The target was a bacterial alpha-D-phosphohexomutase C-terminal domain-containing protein.

Target sequence: MLNYSLFPSSGEINSKLDHPKAAIDRVFLAYEAAAENIDYTDGISMEFADWRFNLRSSNTEPVVRLNVESRGDEALMQEKITAILALLRG

Starting nanobody (VHH), numbered sequentially along the chain: QVQLVESGGGMVQPGGSLRLSCAASGFTISKHLTSWVRRAPGKGPEWVSTIYPFSGLTYYADSVKGRFTISRDNAKNTLYLQMNSLKPEDTALYYCARTRGGARGGLRPIHWGQGTQVTVSS

Backbone model:
Amino acid sequence: MLNYSLFPSSGEINSKLDHPKAAIDRVFLAYEAAAENIDYTDGISMEFADWRFNLRSSNTEPVVRLNVESRGDEALMQEKITAILALLRG
Amino acid sequence: QVQLVESGGGMVQPGGSLRLSCAASGFTISKHLTSWVRRAPGKGPEWVSTIYPFSGLTYYADSVKGRFTISRDNAKNTLYLQMNSLKPEDTALYYCARTRGGARGGLRPIHWGQGTQVTVSS
């Protein structure tokens, strides 16, 4: 094991959706209870023990922007990306 | 620290109207899932209506659809329930609640107030 200080990051993943804020509501409801910290400064950011995400909508386009990071765990990051994208699409 | 204070209840005849208010402090209502729940005499809690934090979408129990309207004033941090065409079966103690969602949409109240009584009788 070389270095757990590395934080795999998805970068910004954009999803074009018919109802961006309703999609954000679905993700919020799915993860709110498990989050260790929630910040509302830029959309929603939720932090968990080994991963975090930020989710925000565009004011000008029907797009939701997702960013996911993990603590040295690429598989966890990919798992959460997949799960959150599924919630966003309904 | 979190407080929810309901008001606006009272006695009305069938067909009447009331507007309930819920002043919230200690949290921002526009960033949380908030609901109205009622408890009729001798019965358990019944969900009435919910407003979603980011979309502003509203949902209602079938028993109140078309008669009740949930809304909020974010500047006043206050939740409202407009109740029209009231029926005797609407008689209940009405609570506003901060609710927490679950993975598959379960709604779980985590804070609520003391409630405001609504009595509908002739």
């Amino acid at each position: 094991m070389l270095n757990y200080s590395l934080f795999p990051s998805s970068g910004e993943i954009n999803s074009k959706l018919d109802h961006p804020k309703a999609a954000i509501d679905r993700v919020f409801l799915a993860y709110e209870a498990a989050a260790e910290n929630i910040d509302y400064t830029d959309g929603i950011s939720m932090e968990f023990a080994d991963w975090r995400f930020n989710l925000r909508s565009s004011n000008t386009e029907p797009v939701v922007r997702l960013n996911v990071e993990s603590r040295g765990d690429e598989a966890l990051m990919q798992e959460k990306i997949t799960a959150i994208l599924a919630l966003l699409r309904g | 620290q979190v407080q929810l204070v309901e008001s606006g209840g009272g006695m009305v005849q069938p067909g009447g109207s009331l507007r309930l208010s819920c002043a919230a402090s200690g949290f921002t209502i526009s960033k949380h899932l908030t609901s109205w729940v009622r408890r009729a005499p001798g019965k358990g809690p019944e969900w009435v209506s919910t407003i979603y934090p980011f979309s502003g979408l509203t949902y209602y129990a079938d028993s109140v659809k078309g008669r009740f309207t949930i809304s909020r004033d974010n500047a006043k941090n206050t939740l409202y329930l407009q109740m029209n065409s009231l029926k005797p079966e609407d008689t209940a103690l009405y609570y506003c609640a901060r609710t927490r969602g679950g993975a598959r949409g379960g709604l779980r109240p985590i804070h609520w107030g003391q409630g405001t009584q609504v009595t509908v009788s002739s």

Every structure, gain, loss and neutral result reported here was computed, not measured.

Trial 1 combined Lys31Asn in the binder's CDR1, Tyr52Gly in CDR2 and Arg100Gln in CDR3. The starting design, which served as the baseline, had no reliable placement on the target, so the old residues' contacts were unknown. The model output was impaired binding. The variant could not be placed either, and the loss of two positive charges could not be separated from the loss of an aromatic ring.

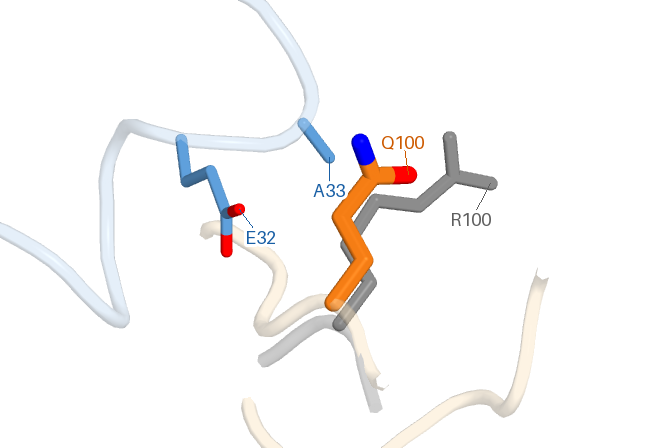
Arg100Gln near target Glu32 and Ala33, with the old side chain in gray, the new one in orange and target residues in blue. Each close-up shows one of several predicted models, with close polar atoms joined by dashes; the text follows the consensus of the predictions, so the two can differ.

Trial 2 made His32Val in CDR1, exchanging a polar ring with no assignable partner for a small branched hydrocarbon. The model expected binding to hold, and the baseline stayed. No dependable pose emerged to show what either side chain did.

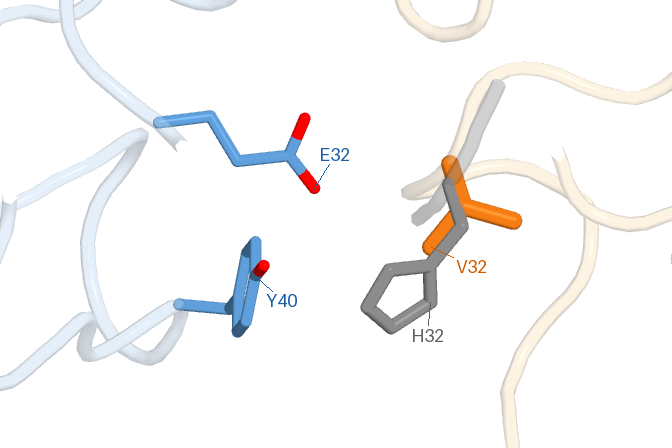
His32Val, with target Glu32 and Tyr40.

Trial 3 put a negative charge into CDR2 with Ser55Asp, at a serine whose contacts were unresolved. The variant was predicted to show weaker binding than the baseline, and was dropped. Its position on the target remained uncertain, so a poorly tolerated charge was only a possibility.

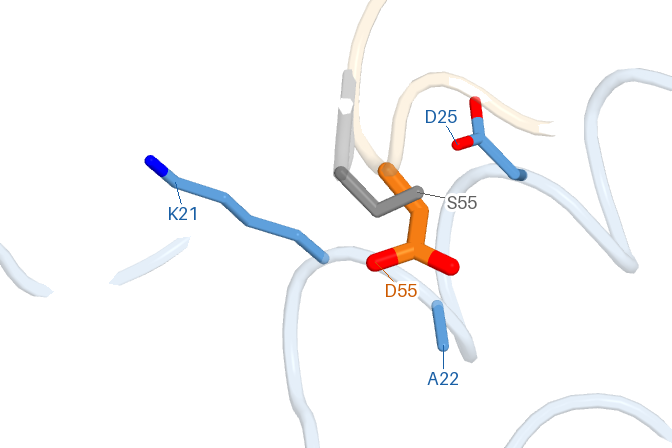
Ser55Asp, with target Lys21, Ala22 and Asp25.

Trial 4 changed the same serine to a nonpolar residue, Ser55Val. As modelled, this probably impaired binding, and again gave no trustworthy pose. Since both a charged and a hydrophobic replacement fared worse, serine's small size or its hydroxyl may have mattered.

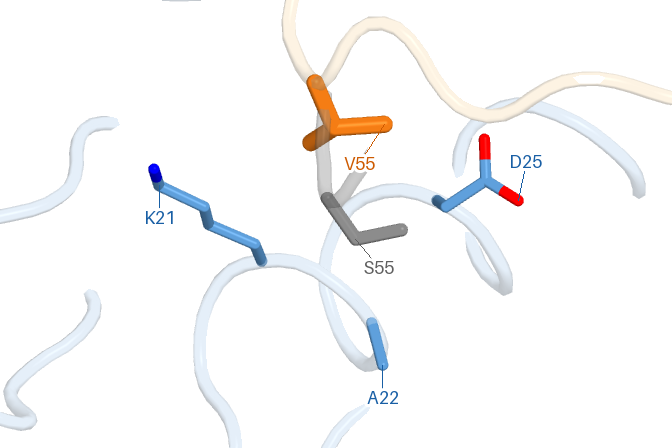
Ser55Val beside target Lys21, Ala22 and Asp25.

Trial 5 tested Arg104Ser, removing a long, positive CDR3 side chain with no known partner. The model returned essentially unaltered binding, and the arginine was retained. The complex was still unresolved, and nothing suggested that this charge was needed.

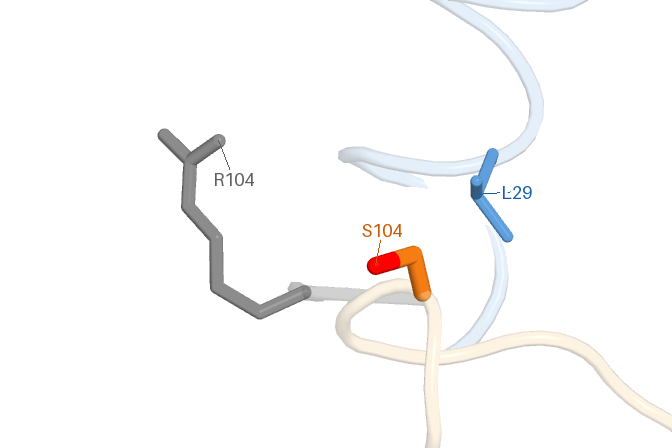
Arg104Ser near target Leu29, with the old binder laid onto the new pose.

Trial 6 brought together Leu33Ala, Tyr52Gly and Thr99Val, one in each CDR and none with established contacts. For this set, the model expected binding to fall. There was no reliable interface to inspect. Tyr52Gly, shared with trial 1, was a plausible suspect, although neither trial isolated it.

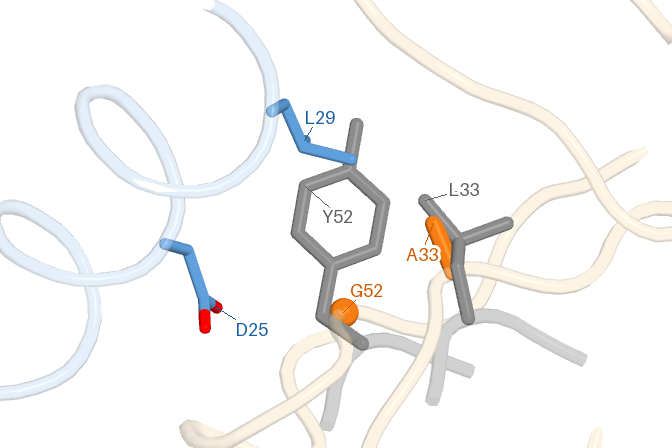
Tyr52Gly and Leu33Ala, with target Asp25 and Leu29.

Trial 7 tested Lys31Asn alone, at a CDR1 lysine whose surroundings in the complex were undefined. The variant was predicted to show stronger binding, and it became the baseline. The binder now took a well-defined position, with its Asn31 resting against Tyr40 in a target loop. A short, neutral amide may have fitted beside that ring more easily than a long, charged lysine. Any such benefit in trial 1 had apparently been masked by the accompanying mutations.

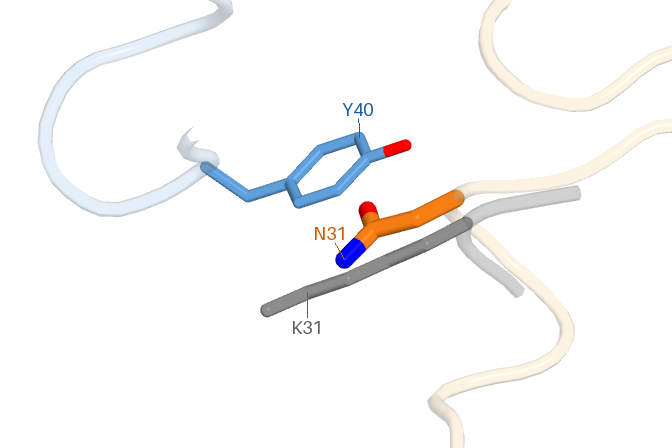
Lys31Asn, with target Tyr40.

Trial 8 added a methyl group with Ser55Thr. In the baseline, binder Ser55 lay against Lys21 and Ala22 of a target helix and hydrogen-bonded to target Asp25 through both backbone and side chain. The mutation was predicted to impair binding severely. The defined pose was lost, suggesting that a branched side chain could not keep the same geometry so close to the helix, even with the hydroxyl preserved. A tight site would also fit the earlier results for aspartate and valine, both larger than serine.

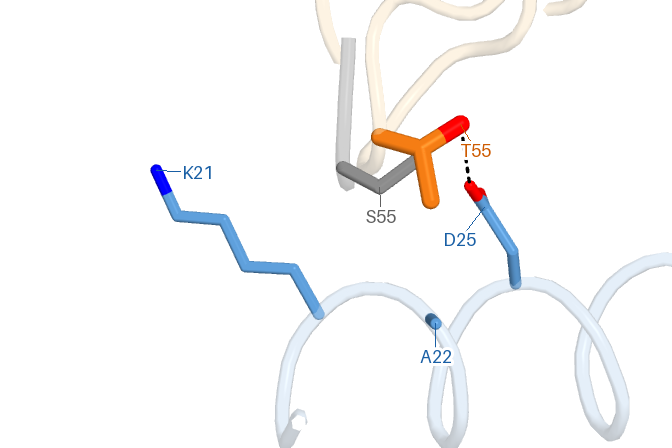
Ser55Thr, with target Lys21, Ala22 and Asp25.

Trial 9 combined the reversion Asn31Lys with Tyr52Ser and Pro53Ala. Binder Asn31 had contacted target Tyr40, Tyr52 had covered target Asp25 and Leu29, and Pro53 had met target Asp25 and Phe28. The model output was greatly impaired binding, and the variant could not be positioned reliably. Restoring the lysine, removing an aromatic surface and loosening the proline's constraint on CDR2 could each have contributed.

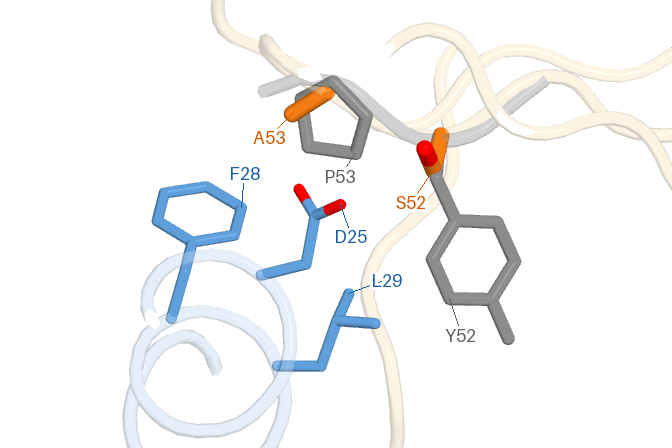
Tyr52Ser and Pro53Ala near target Asp25, Phe28 and Leu29, with the variant laid onto the earlier design's pose.

Trial 10 made Gly102Thr in CDR3, where the glycine had no consistent contact with the target. The model expected binding to rise, and the mutation joined the baseline. Thr102 only grazed target Leu29, Ala30 and Ala33. Elsewhere, binder His32 gained a hydrogen bond to target Glu32, and binder Phe54 came against target Tyr40. Threonine allows fewer backbone shapes than glycine, so the benefit may have come more from steadying the loop and adjusting how the binder sat than from direct contact.

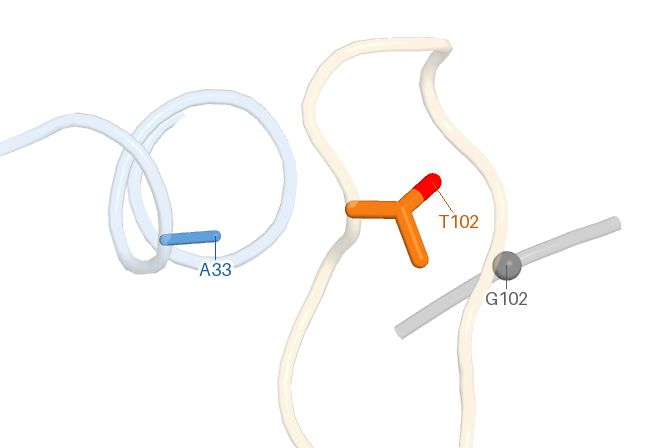
Gly102Thr near target Ala33, with the old binder laid onto the new pose.

Trial 11 removed a CDR3 side chain with Thr99Gly. The threonine had made only light contact with target Glu32. The variant was expected to show much weaker binding than the baseline. Gly99 had no persistent target contact, and neighboring Arg100 lost its packing against target Glu32. Position 99 therefore seemed to support the loop's shape, which a flexible glycine would do poorly.

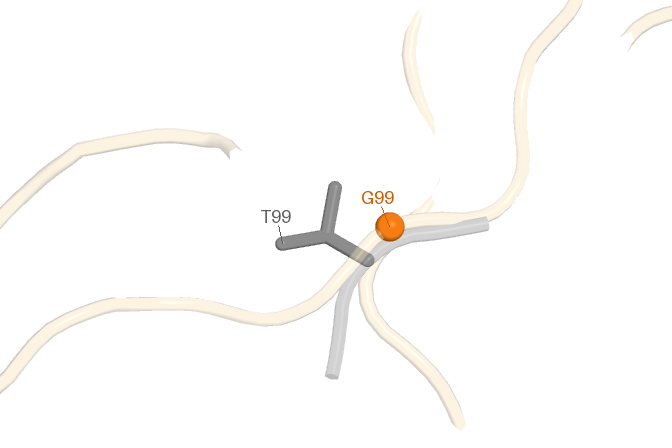
Thr99Gly, with no target residue close enough to be drawn.

Trial 12 exchanged one positive residue for another with Arg98Lys. Binder Arg98, at the start of CDR3, had formed a salt bridge with target Glu32. The mutation made little difference to predicted binding and was not carried forward. Lys98 made no lasting contact with the target, so the bridge appeared dispensable, perhaps because its attraction barely repaid the cost of drawing the charges away from water.

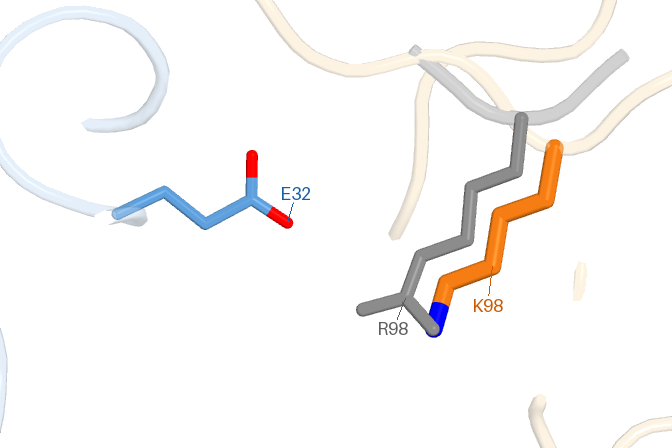
Arg98Lys, with target Glu32.

Trial 13 isolated Tyr52Gly, deleting the CDR2 ring that lay across target Asp25 and Leu29. The model output was sharply impaired binding, with no credible pose remaining. Glycine likely left this part of the helix uncovered while making the loop more flexible. The result agreed with trials 1, 6 and 9, in which variants with a small residue in place of this tyrosine had also lost ground.

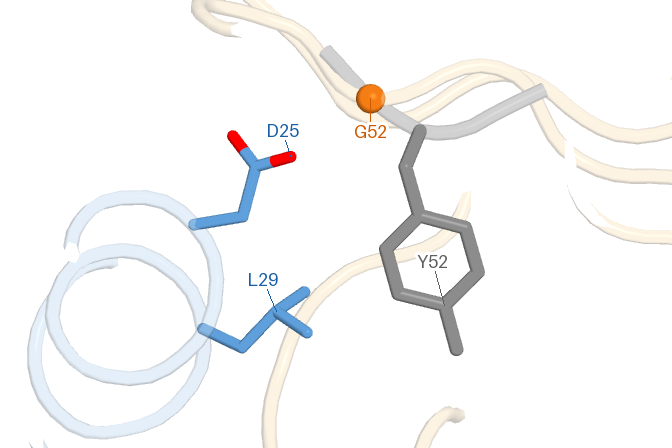
Tyr52Gly, with target Asp25 and Leu29.

Trial 14 isolated Arg100Gln in CDR3, where the arginine had leaned against target Glu32 and Ala33. The model expected binding to rise, and this variant became the baseline. Gln100 kept the same partners, while binder Pro53 regained packing against target Phe28. A positive charge was apparently unnecessary here despite the nearby glutamate. The shorter, neutral side chain may have preserved the useful contact while letting CDR2 settle more closely.

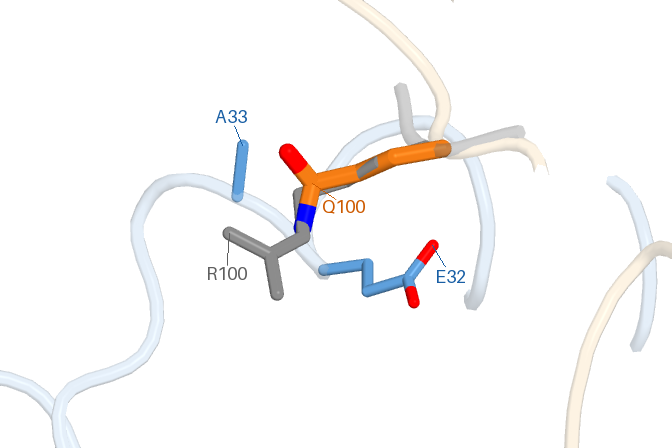
Arg100Gln, with target Glu32 and Ala33.

Trial 15 combined Phe54Met and Leu57Pro in CDR2 with Gly101Thr in CDR3. Binder Phe54 had nestled among target Ile24, Asp25, Phe28, Tyr40 and Ile44, with a backbone hydrogen bond to Asp25. Leu57 had brushed target Ala22, and Gly101 had skimmed target Leu29, Glu32 and Ala33. The variant was predicted to show far weaker binding than the baseline, and its placement became uncertain. Flexible methionine may have filled the largely hydrophobic site less well than a flat ring, proline may have distorted CDR2, or threonine may have crowded CDR3. The trial could not distinguish these explanations.

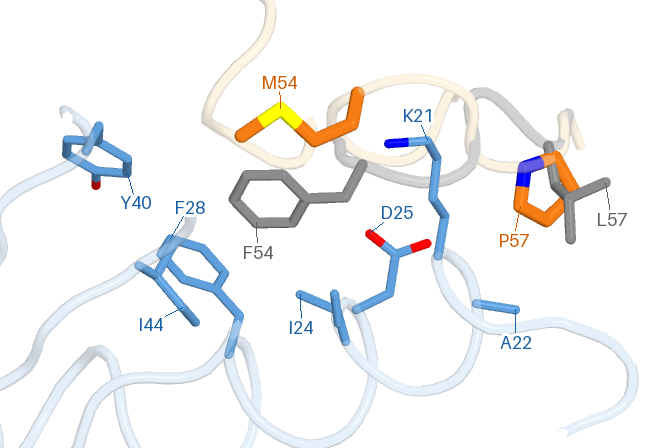
Phe54Met and Leu57Pro near target Ala22, Ile24, Asp25, Phe28, Tyr40 and Ile44, with the variant laid onto the earlier design's pose.

Trial 16 made Leu33Ala in CDR1 along with Thr99Leu and Ile110Val in CDR3. Binder Leu33 had pressed against target Leu29, Thr99 had lightly met target Glu32, and Ile110 had no regular target partner. The set was predicted to improve binding, and all three mutations entered the baseline. Binder Ala33 now only grazed target Leu29, Leu99 kept the faint contact with target Glu32, and Val110 remained uninvolved. Meanwhile, binder Leu107 settled against target Leu29, and binder Gly101 gained a backbone hydrogen bond to target Glu32. The smaller residue at 33 may have made room for CDR3 to repack, with leucine at 99 supplying support that glycine had lacked, but no single mutation could be credited.

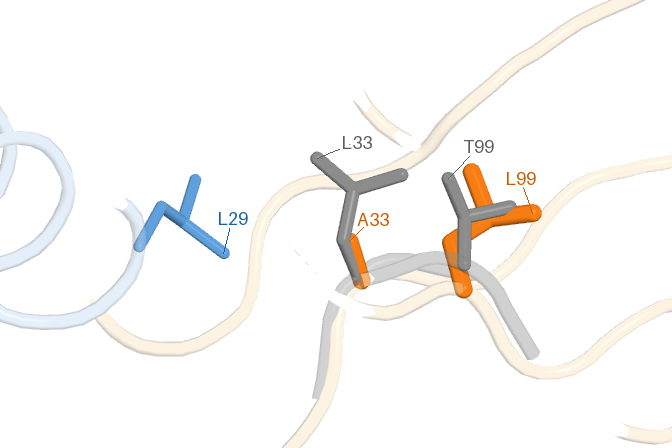
Leu33Ala and Thr99Leu, with target Leu29.

Trial 17 altered CDR2 with Tyr52Phe, Phe54Tyr and Ser55Arg. Binder Tyr52 had covered target Asp25 and Leu29, Phe54 had occupied the site around target Ile24, Phe28, Tyr40 and Ile44, and Ser55 had sat against target Lys21 and Ala22. The latter two also hydrogen-bonded to target Asp25. The model output was heavily impaired binding, without a dependable pose. A bulky, positive arginine beside target Lys21 was a likely problem, given that every other replacement of Ser55 had been unfavorable. Removing the hydroxyl at 52 or introducing one into the nonpolar surroundings of 54 could also have hurt.

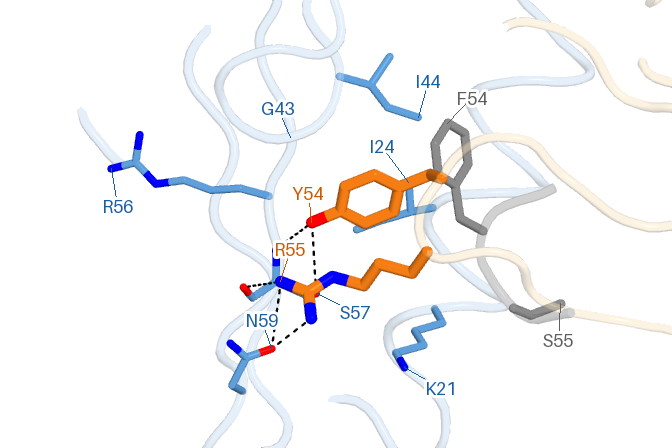
Phe54Tyr and Ser55Arg, with target Lys21, Ile24, Gly43, Ile44, Arg56, Ser57 and Asn59.

Trial 18 made CDR3 more hydrophobic with Gln100Tyr, Gly101Leu and Thr102Val. Binder Gln100 had rested on target Glu32 and Ala33, Gly101 had made the backbone hydrogen bond to target Glu32, and Thr102 had brushed target Leu29 and Ala30. The model expected binding to fall steeply, and the baseline stayed. Tyr100 retained the glutamine's partners, while Leu101 lay against target Leu29 and Ala30 without the hydrogen bond, and Val102 had no stable contact. Binder Arg98 re-formed a salt bridge with target Glu32, but binder Pro53 lost its packing against target Phe28. The added bulk may have shifted the binder along the helix, at a cost the new contacts did not repay.

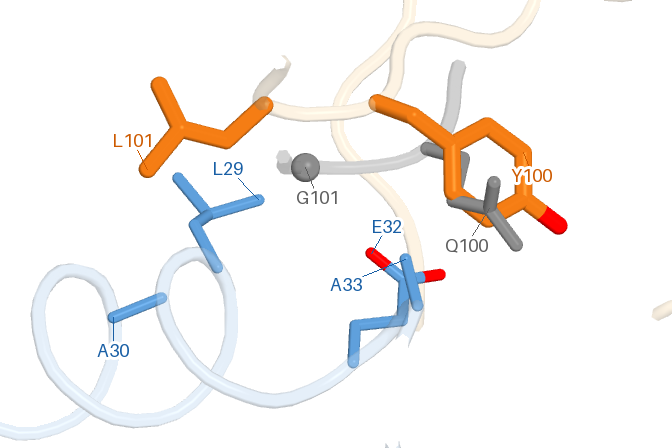
Gln100Tyr and Gly101Leu, with target Leu29, Ala30, Glu32 and Ala33.

The best design overall came from trial 16 and carried Lys31Asn, Leu33Ala, Thr99Leu, Arg100Gln, Gly102Thr and Ile110Val. It had a confidently modelled interface and was predicted to bind far better than the starting nanobody.

Final sequence: QVQLVESGGGMVQPGGSLRLSCAASGFTISNHATSWVRRAPGKGPEWVSTIYPFSGLTYYADSVKGRFTISRDNAKNTLYLQMNSLKPEDTALYYCARLQGTARGGLRPVHWGQGTQVTVSS

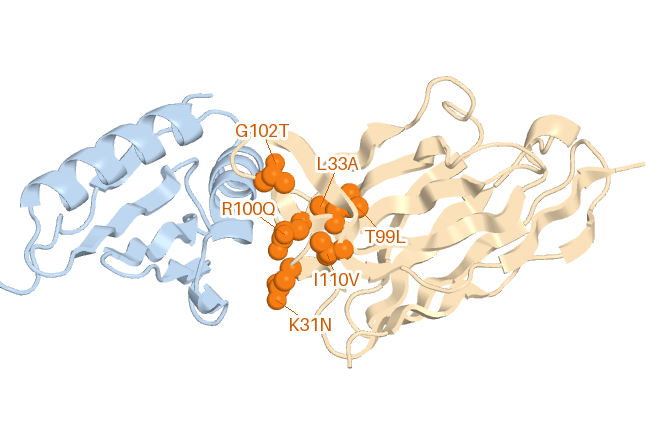
The whole final complex, with the target in pale blue, the binder in pale orange and side chains that differ from the start as orange spheres.

The predictions favored a binder that fitted closely along the target helix from Lys21 to Ala33 and reached target Tyr40 and Ile44. CDR2 carried much of this interface. It placed an aromatic Tyr52 over target Asp25 and Leu29, Pro53 against target Phe28, and a nonpolar Phe54 ring among target Ile24, Phe28, Tyr40 and Ile44, while a small Ser55 hydrogen-bonded to target Asp25. Single mutations supported the preferences at 52 and 55, whereas those at 53 and 54 rested on contacts and combined changes.

In the other loops, the model preferred neutral amides to the original positive residues at binder positions 31 and 100, and threonine to glycine at 102. Binder His32 and the backbone of Gly101 hydrogen-bonded to target Glu32, although the histidine had seemed replaceable before a pose emerged. Binder Leu107 covered target Leu29 once Ala33, Leu99 and Val110 had entered the binder together.

The predictions argued against enlarging Ser55, stripping the ring from position 52, placing glycine at 99, or loading positions 100 to 102 with hydrophobic bulk all at once. They gave little reason to pursue a salt bridge to target Glu32, and instead favored close packing and hydrogen bonds from well-supported loops.